# Side-chain swaps in a minibinder against bacterial ribosome-recycling factor

The target was bacterial ribosome-recycling factor.

Target sequence: MNNIISECESKMKKGVESFKKELSKIRGGSVSKAMFDDIRVEYYGAPVPLNQVCNINMNEDSSVIISPYDENSIDDIVKGIQKSDLGFNPSVDKSVIIINVPPLTQERRAELVKFLGKQTENYRVSLRNIRKESNEGIKKLHKSKEITEDESKNGQSQIQELTDKYIATINSESASKEEEITKI

Starting binder sequence: SLQERFNELLAQDRQKHMESNALAEMIKKSKDPEERERLERMRREIQRPIERIIRNMKAVGQLMQEEEARQ

This is the structural model for those sequences.
């Protein structure tokens, strides 16, 4: 039974960390390096993460300066950025790539809040499914007489406490992100 | 694996280009002709390893593309 409870918490922690990673990709008022994590560049025959072929520097004025390690890769890096669905418009200045990120419109902010709400619910559902699987495992141990009824009820109570804890974390992270998106 | 080999070459490529770029900055800032010439010679000597690394990445990348196409 302790293995089921320990595995439940491990899965829920991974779900929360995945949720936080998804939130870091959403622009909430400023540009972050995490927004570039999914960009791939064709580099000498293979797709490579952008951060492996350049330095990415974030300025306070929302401009981004990308400095390739190999200046011969500039065109491939620009192509990789343009293929992304982030709406970035890269320009080349000598040996660096400059991205000026446009301000978010009210319409775009509303779209991001709707997307955030959908993602938040998807992750809540994922945690509830983990709870369901864990409770089913505990009930099987009780039916096979490996644990008592009292032990089964106590284990299910612990699973519920874990679920409440991690859903509260998801809700808190979602609320904080929504405030960032809607803040003027 | 081919992916592991490519990743090793990519790390070497990054390191050598960073060294070359650092030398370029030192050359740009140098006011001593003898120092500048030594730095330029060092930077030229780095180009041979860079060319070899790039050739190897192209070869491994091609093999990776061919393996993917057979799938």
């Amino acid at each position: 039974m302790n293995n089921i409870i320990s595995e439940c918490e491990s899965k829920m922690k991974k779900g929360v960390e995945s949720f936080k990673k998804e939130l870091s990709k959403i622009r909430g008022g400023s540009v972050s390096k995490a927004m570039f994590d999914d960009i791939r560049v064709e580099y000498y025959g293979a797709p490579v993460p952008l951060n492996q072929v350049c330095n990415i520097n974030m300025n306070e004025d929302s401009s981004v300066i990308i400095s390739p390690y190999d200046e011969n890769s500039i065109d491939d890096i620009v192509k990789g950025i343009q293929k992304s669905d982030l709406g970035f418009n890269p320009s080349v200045d000598k040996s660096v790539i400059i991205i000026n990120v446009p301000p978010l419109t009210q319409e775009r902010r509303a779209e991001l809040v709707k997307f955030l709400g959908k993602q938040t619910e998807n992750y809540r559902v994922s945690l509830r499914n983990i709870r369901k699987e864990s409770n089913e495992g505990i009930k099987k141990l009780h039916k096979s007489k490996e644990i008592t009824e009292d032990e089964s009820k106590n284990g299910q109570s612990q699973i519920q406490e874990l679920t409440d804890k991690y859903i509260a974390t998801i809700n808190s992270e979602s609320a904080s992100k929504e405030e960032e998106i809607t803040k003027i | 694996s081919l992916q592991e080999r490519f990743n090793e070459l990519l790390a070497q490529d990054r390191q050598k280009h960073m060294e070359s770029n650092a030398l370029a900055e030192m050359i740009k800032k140098s006011k001593d002709p003898e120092e500048r010439e030594r730095l330029e010679r060092m930077r030229r000597e780095i180009q041979r390893p860079i060319e070899r690394i790039i050739r190897n990445m192209k070869a491994v990348g091609q093999l990776m593309q061919e393996e993917e196409a057979r799938q």

All structures and binding effects described here were predicted by computation, and none was measured experimentally.

## Trial 1: L10R/M57G/Q65F

With L10R/M57G/Q65F, the binder was predicted to bind far worse than the starting design. Binder L10, in helix 1, had packed against target Y43 and V48. In helix 2, M57 had rested on target Y43 and Y44, and Q65 had hydrogen-bonded to the target G45 backbone. The variant had no reliable placement, plausibly because it put a charge on a nonpolar patch while removing packing and a hydrogen-bonding group.

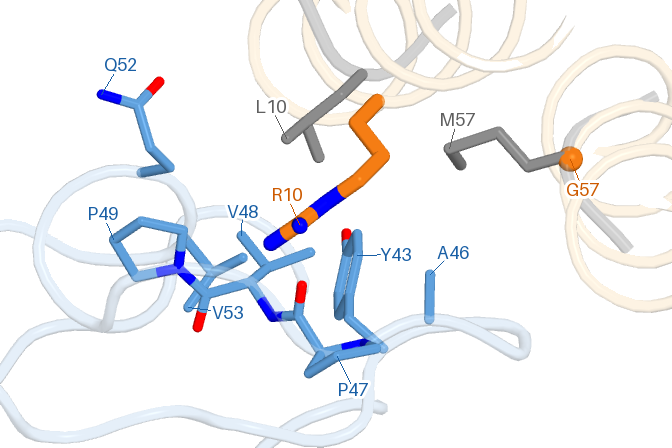
L10R and M57G overlaid on the starting pose near target Y43, V48 and Q52, with old side chains gray, new ones orange and target residues blue. These views use one predicted model apiece and draw its polar contacts as dashes; only those that persist from model to model count as bonds in the text.

## Trial 2: R14I

R14I came out ahead in the prediction and became the current lead. In helix 1, arginine had hydrogen-bonded to target Q52 and leaned on Y69. Isoleucine gave up the hydrogen bond, kept Y69 and added packing against target V53. A compact hydrocarbon side chain probably suited these hydrophobic neighbors better than a long, charged one.

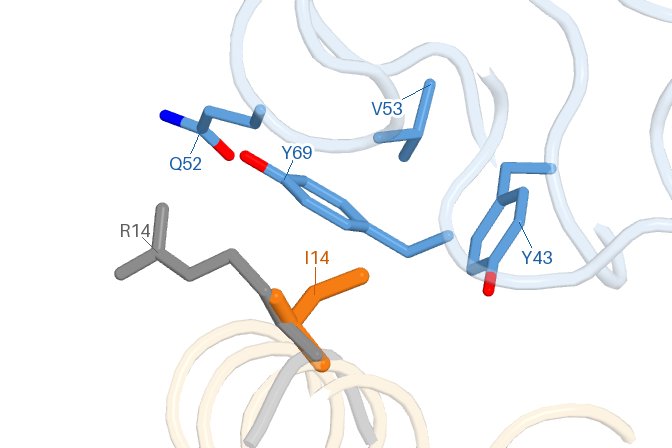
R14I with target Q52, V53 and Y69.

## Trial 3: F6Y/M18A/K58N

Computed binding fell sharply with F6Y/M18A/K58N. In the current lead, binder F6 in helix 1 covered target A46 and V48, M18 met target Y69, and K58 in helix 2 lay against target Y44. No dependable complex emerged. Shortening two side chains may have stripped cover from the tyrosines, although the added hydroxyl at position 6 could also have contributed.

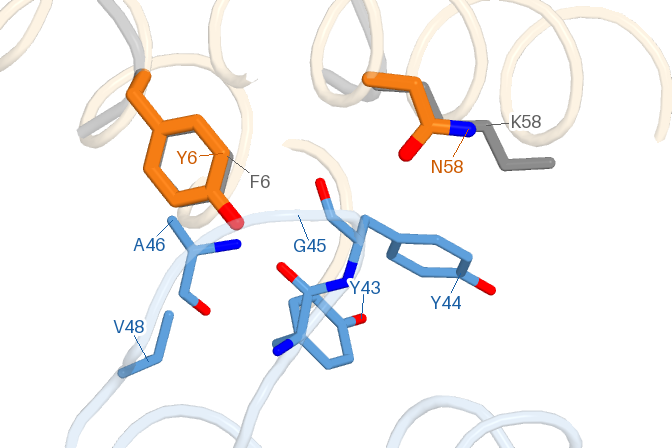
F6Y and K58N overlaid on the lead's pose near target Y44, A46 and V48.

## Trial 4: F6Q

F6Q alone made a much poorer predicted binder. Replacing the ring that sat on target A46 and V48 with a polar amide left the binding mode uncertain. This suggested that hydrophobic packing at binder position 6 anchored the interface.

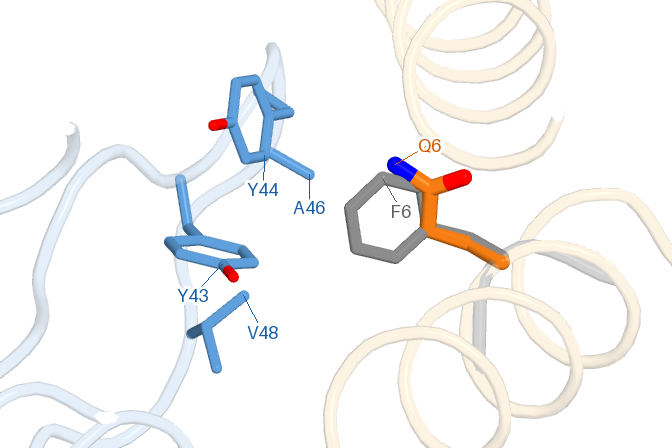
F6Q overlaid on the lead's pose near target A46 and V48.

## Trial 5: F6K/D13G/K58E

F6K/D13G/K58E came out far behind in the prediction. Binder D13, in helix 1, had packed against and hydrogen-bonded to target Y43, despite lying near the like-charged target D70. Glycine removed that side chain, while position 6 lost its ring and the charge beside target Y44 was reversed. The variant found no convincing position, and after F6Q, losing the ring seemed a sufficient explanation.

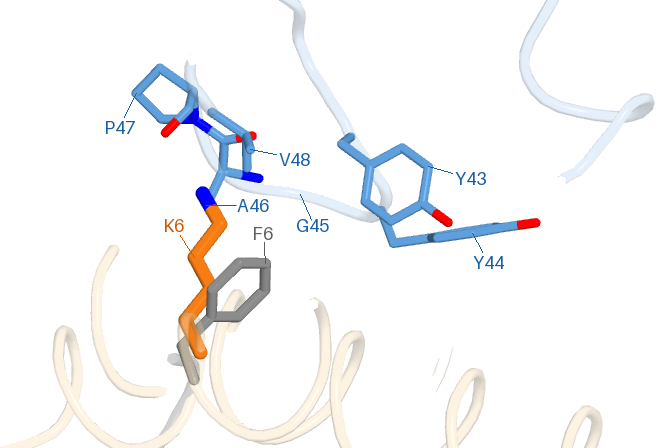
F6K overlaid on the lead's pose near target A46, P47 and V48.

## Trial 6: L10M/D13W/I54K

The L10M/D13W/I54K variant was predicted to bind much worse. Binder L10 and D13 had both touched target Y43, and I54 in helix 2 had packed against target Y44. The new complex was too uncertain to interpret, but tryptophan may have crowded Y43, and lysine may have been a poor substitute for isoleucine's hydrophobic surface.

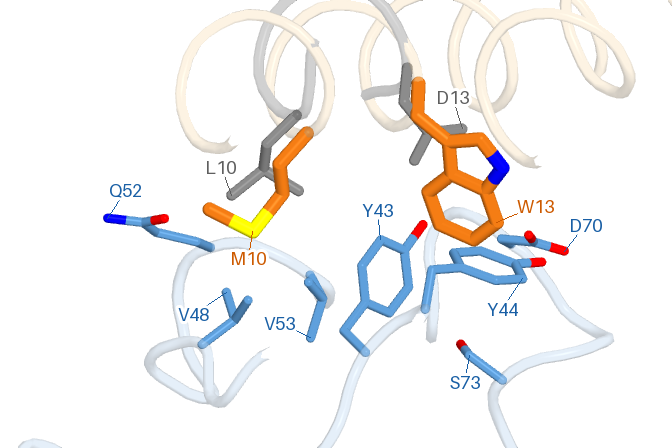
L10M and D13W overlaid on the lead's pose near target Y43, V48 and D70.

## Trial 7: L23Y/I54V/Q65R

Computed binding went down with L23Y/I54V/Q65R. Binder position 23, in helix 1, made no consistent contact with either side chain. V54 still touched target Y44, and R65 preserved the hydrogen bond to the target G45 backbone. These unchanged contacts did not explain the decline.

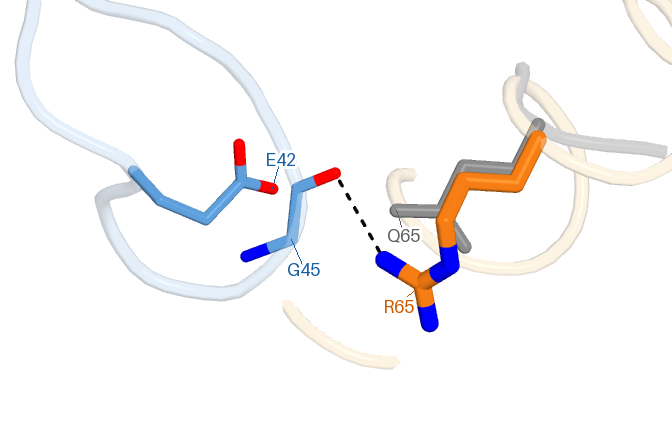
Q65R with target E42 and G45.

## Trial 8: F6V/L10F/I54M

F6V/L10F/I54M gave a far poorer predicted binder. Binder F6 and L10 had shared target V48, and I54 had met target Y44. All three replacements were hydrophobic, yet no trustworthy arrangement was found, suggesting that shape mattered as well as nonpolar character.

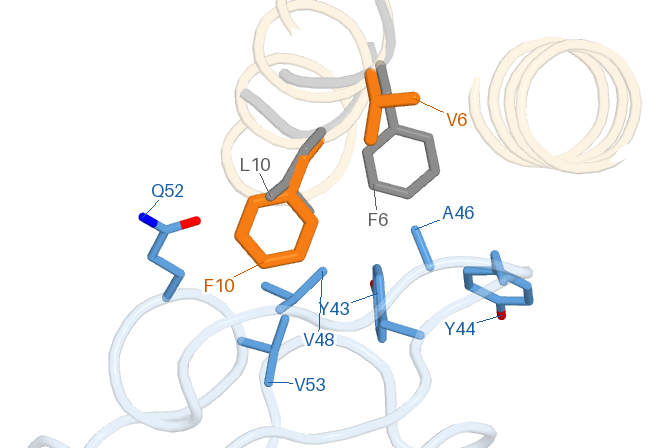
F6V and L10F overlaid on the lead's pose near target Y43, A46 and V48.

## Trial 9: F6V/L10F/M57I

F6V/L10F/M57I also finished far behind in the prediction. Binder I54 was retained this time, while the methionine spanning target Y43 and Y44 became a shorter, branched residue. Placement was again uncertain. The shared F6V/L10F pair was the likely cause, as though a ring one helical turn along could not replace F6.

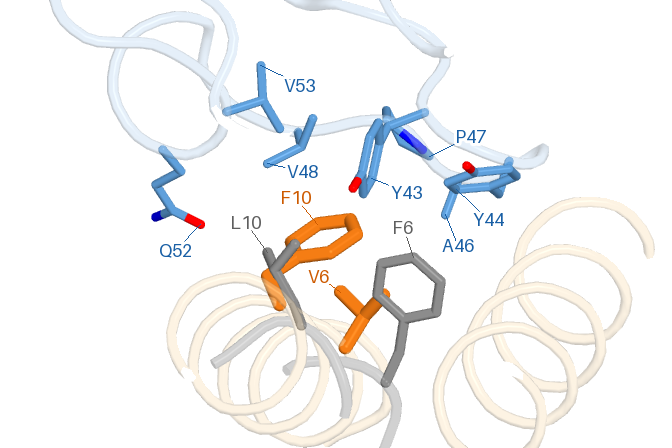
F6V and L10F with target Y43, A46 and V48.

## Trial 10: I46V/G61A/Q65R

I46V/G61A/Q65R was predicted to bind better and became the current lead, carrying R14I with it. All three swaps lay in binder helix 2, where position 46 had no persistent target contact before or after. G61 had only grazed target Y44 and G45, whereas A61 packed against G45. R65 kept the hydrogen bond to that residue's backbone.

Alanine's methyl group may have filled a small gap, and alanine generally stabilizes helices relative to glycine. No swap was tested alone, however, and Q65R had also appeared in the variant that fell behind in trial 7.

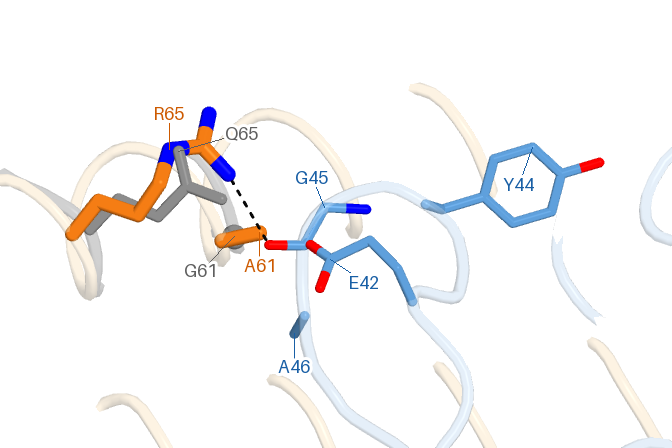
G61A and Q65R with target E42, Y44 and G45.

## Trial 11: K58Y

K58Y left computed binding about the same, and the current lead was retained. Tyrosine kept lysine's packing against target Y44 and also reached G45. The extra contact brought no evident benefit, suggesting some tolerance at this binder position.

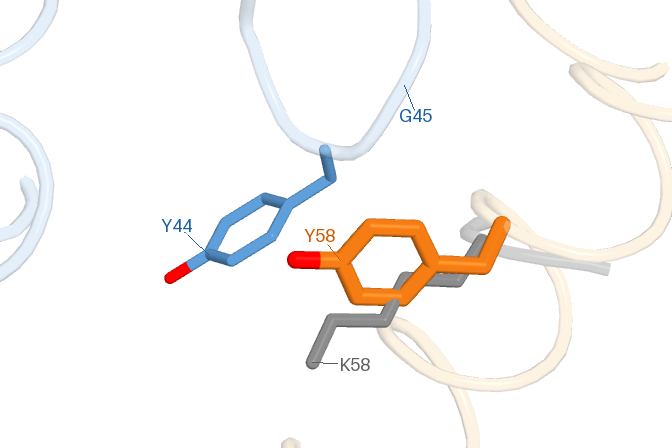
K58Y with target Y44 and G45.

## Trial 12: L10F/I14L/I54L

With L10F/I14L/I54L, computed binding dropped steeply and no credible binding mode remained. The original binder residues had covered target Y43 and V48, V53 and Y69, and Y44, respectively. L10F had now accompanied three large losses, hinting that its ring was too bulky, though the altered branching at positions 14 and 54 could also have mattered.

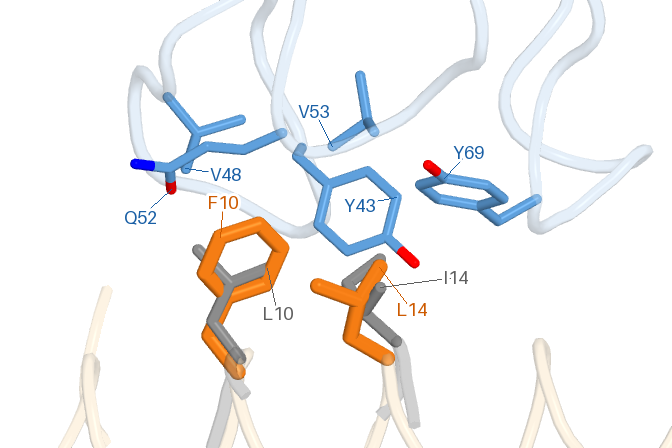
L10F and I14L with target Y43, V48, V53 and Y69.

## Trial 13: F6W/H17N/K58R

The F6W/H17N/K58R variant was a much poorer predicted binder. Binder W6 kept target A46 but lost V48. In helix 1, H17 had packed against target Y69 and D70 and hydrogen-bonded to D70, whereas N17 only packed against D70. R58 still met target Y44.

The binder also shifted: its L10 exchanged target V48 for Q52, and its I14 lost target V53. The larger tryptophan may have pushed helix 1 off these hydrophobic contacts.

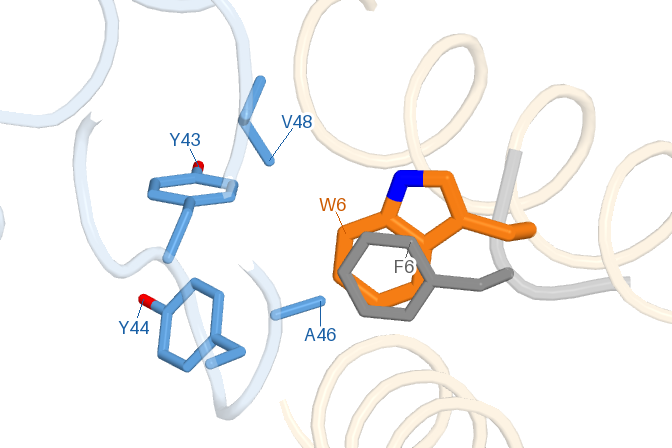
F6W with target Y43, A46 and V48.

## Trial 14: F6Y/H17N/K58R

F6Y/H17N/K58R came out behind the current lead in the prediction. Binder Y6 retained target A46 and V48 and added a hydrogen bond to the target Y43 backbone. R58 stayed on target Y44, and N17 touched target Y69 and D70 without histidine's hydrogen bond, a possible source of the loss.

Only position 6 differed from trial 13, so the milder decline implied that tyrosine fitted there better than tryptophan.

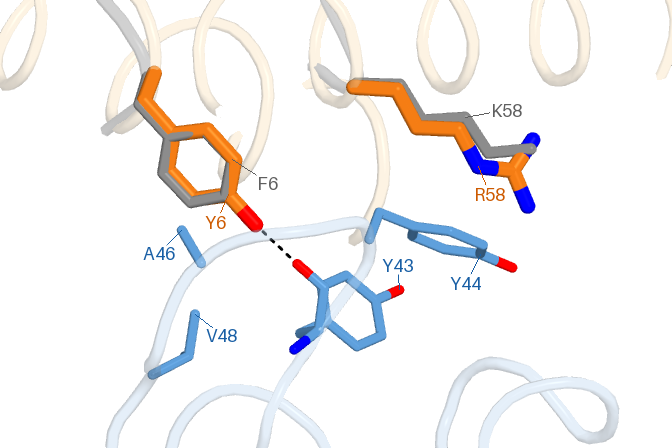
F6Y and K58R with target Y43, Y44, A46 and V48.

## Trial 15: L10D/D13P/I54K

L10D/D13P/I54K was predicted to bind far worse. Charges replaced the binder's hydrophobic contacts with target Y43, V48 and Y44, while proline removed the hydrogen bond to Y43 and may have distorted helix 1. Any of these could explain why the complex became ill-defined.

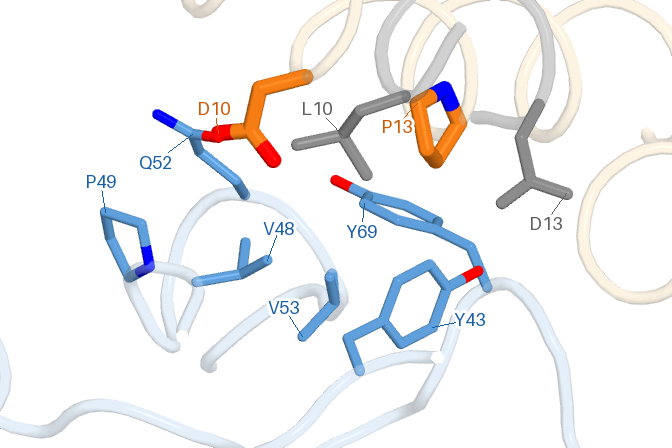
L10D and D13P overlaid on the lead's pose near target Y43, V48 and Y69.

## Trial 16: F6W/I54M/A61M

Computed binding went far down with F6W/I54M/A61M, and the binder could not be placed reliably. Larger side chains replaced F6 on target A46 and V48 and A61 on target G45, while a flexible one replaced I54 on target Y44. Crowding was a plausible cause, consistent with the earlier F6W variant.

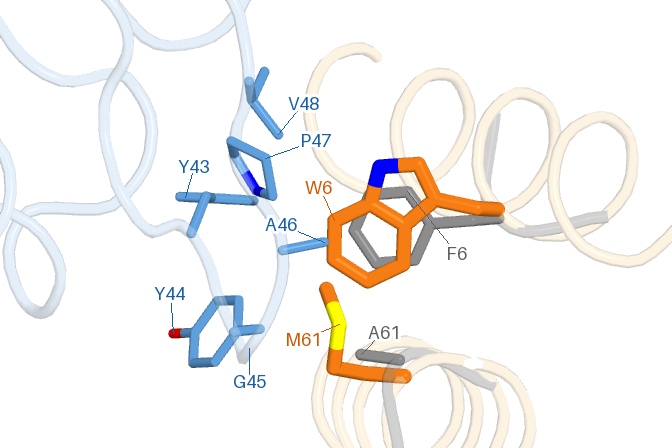
F6W and A61M overlaid on the lead's pose near target G45, A46 and V48.

## The design with R14I/I46V/G61A/Q65R

The best design overall combined the swaps from trials 2 and 10. It was predicted to bind far better than the starting design, with a confidently modelled interface.

Final binder sequence: SLQERFNELLAQDIQKHMESNALAEMIKKSKDPEERERLERMRREVQRPIERIIRNMKAVAQLMREEEARQ

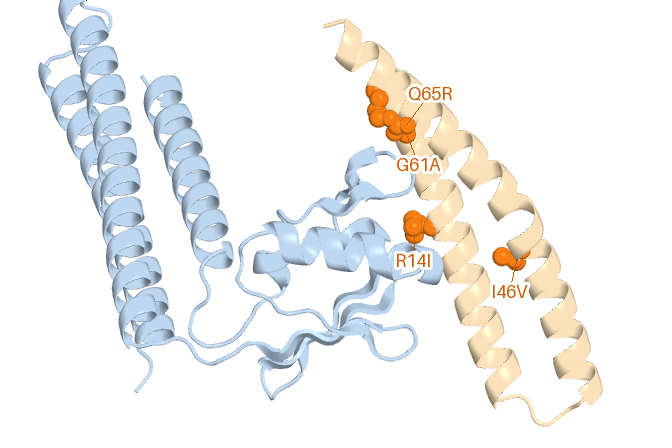
The final complex, with the target pale blue, the binder pale orange and side chains differing from the start as orange spheres.

The predictions favored closely fitted hydrophobic side chains on binder helix 1: F6 on target A46 and V48, L10 on Y43 and V48, and I14 on V53 and Y69. Positions 6 and 14 had the clearest support, from single swaps. Binder M18 added packing on target Y69, and hydrogen bonds ran from binder D13, H17 and N21 to target Y43, D70 and the Y69 backbone, respectively.

On helix 2, the favored design held target Y44 with hydrophobic I54 and M57 and with either lysine or tyrosine at position 58. Target G45 was met by the small binder A61 and a hydrogen bond from R65.

The predictions argued against a polar, non-aromatic residue or tryptophan at binder position 6. Less certainly, since these swaps came in groups, they disfavored charges at positions 10 and 54, extra bulk at 10 and 61, and removing the hydrogen-bonding side chains at 13 and 17.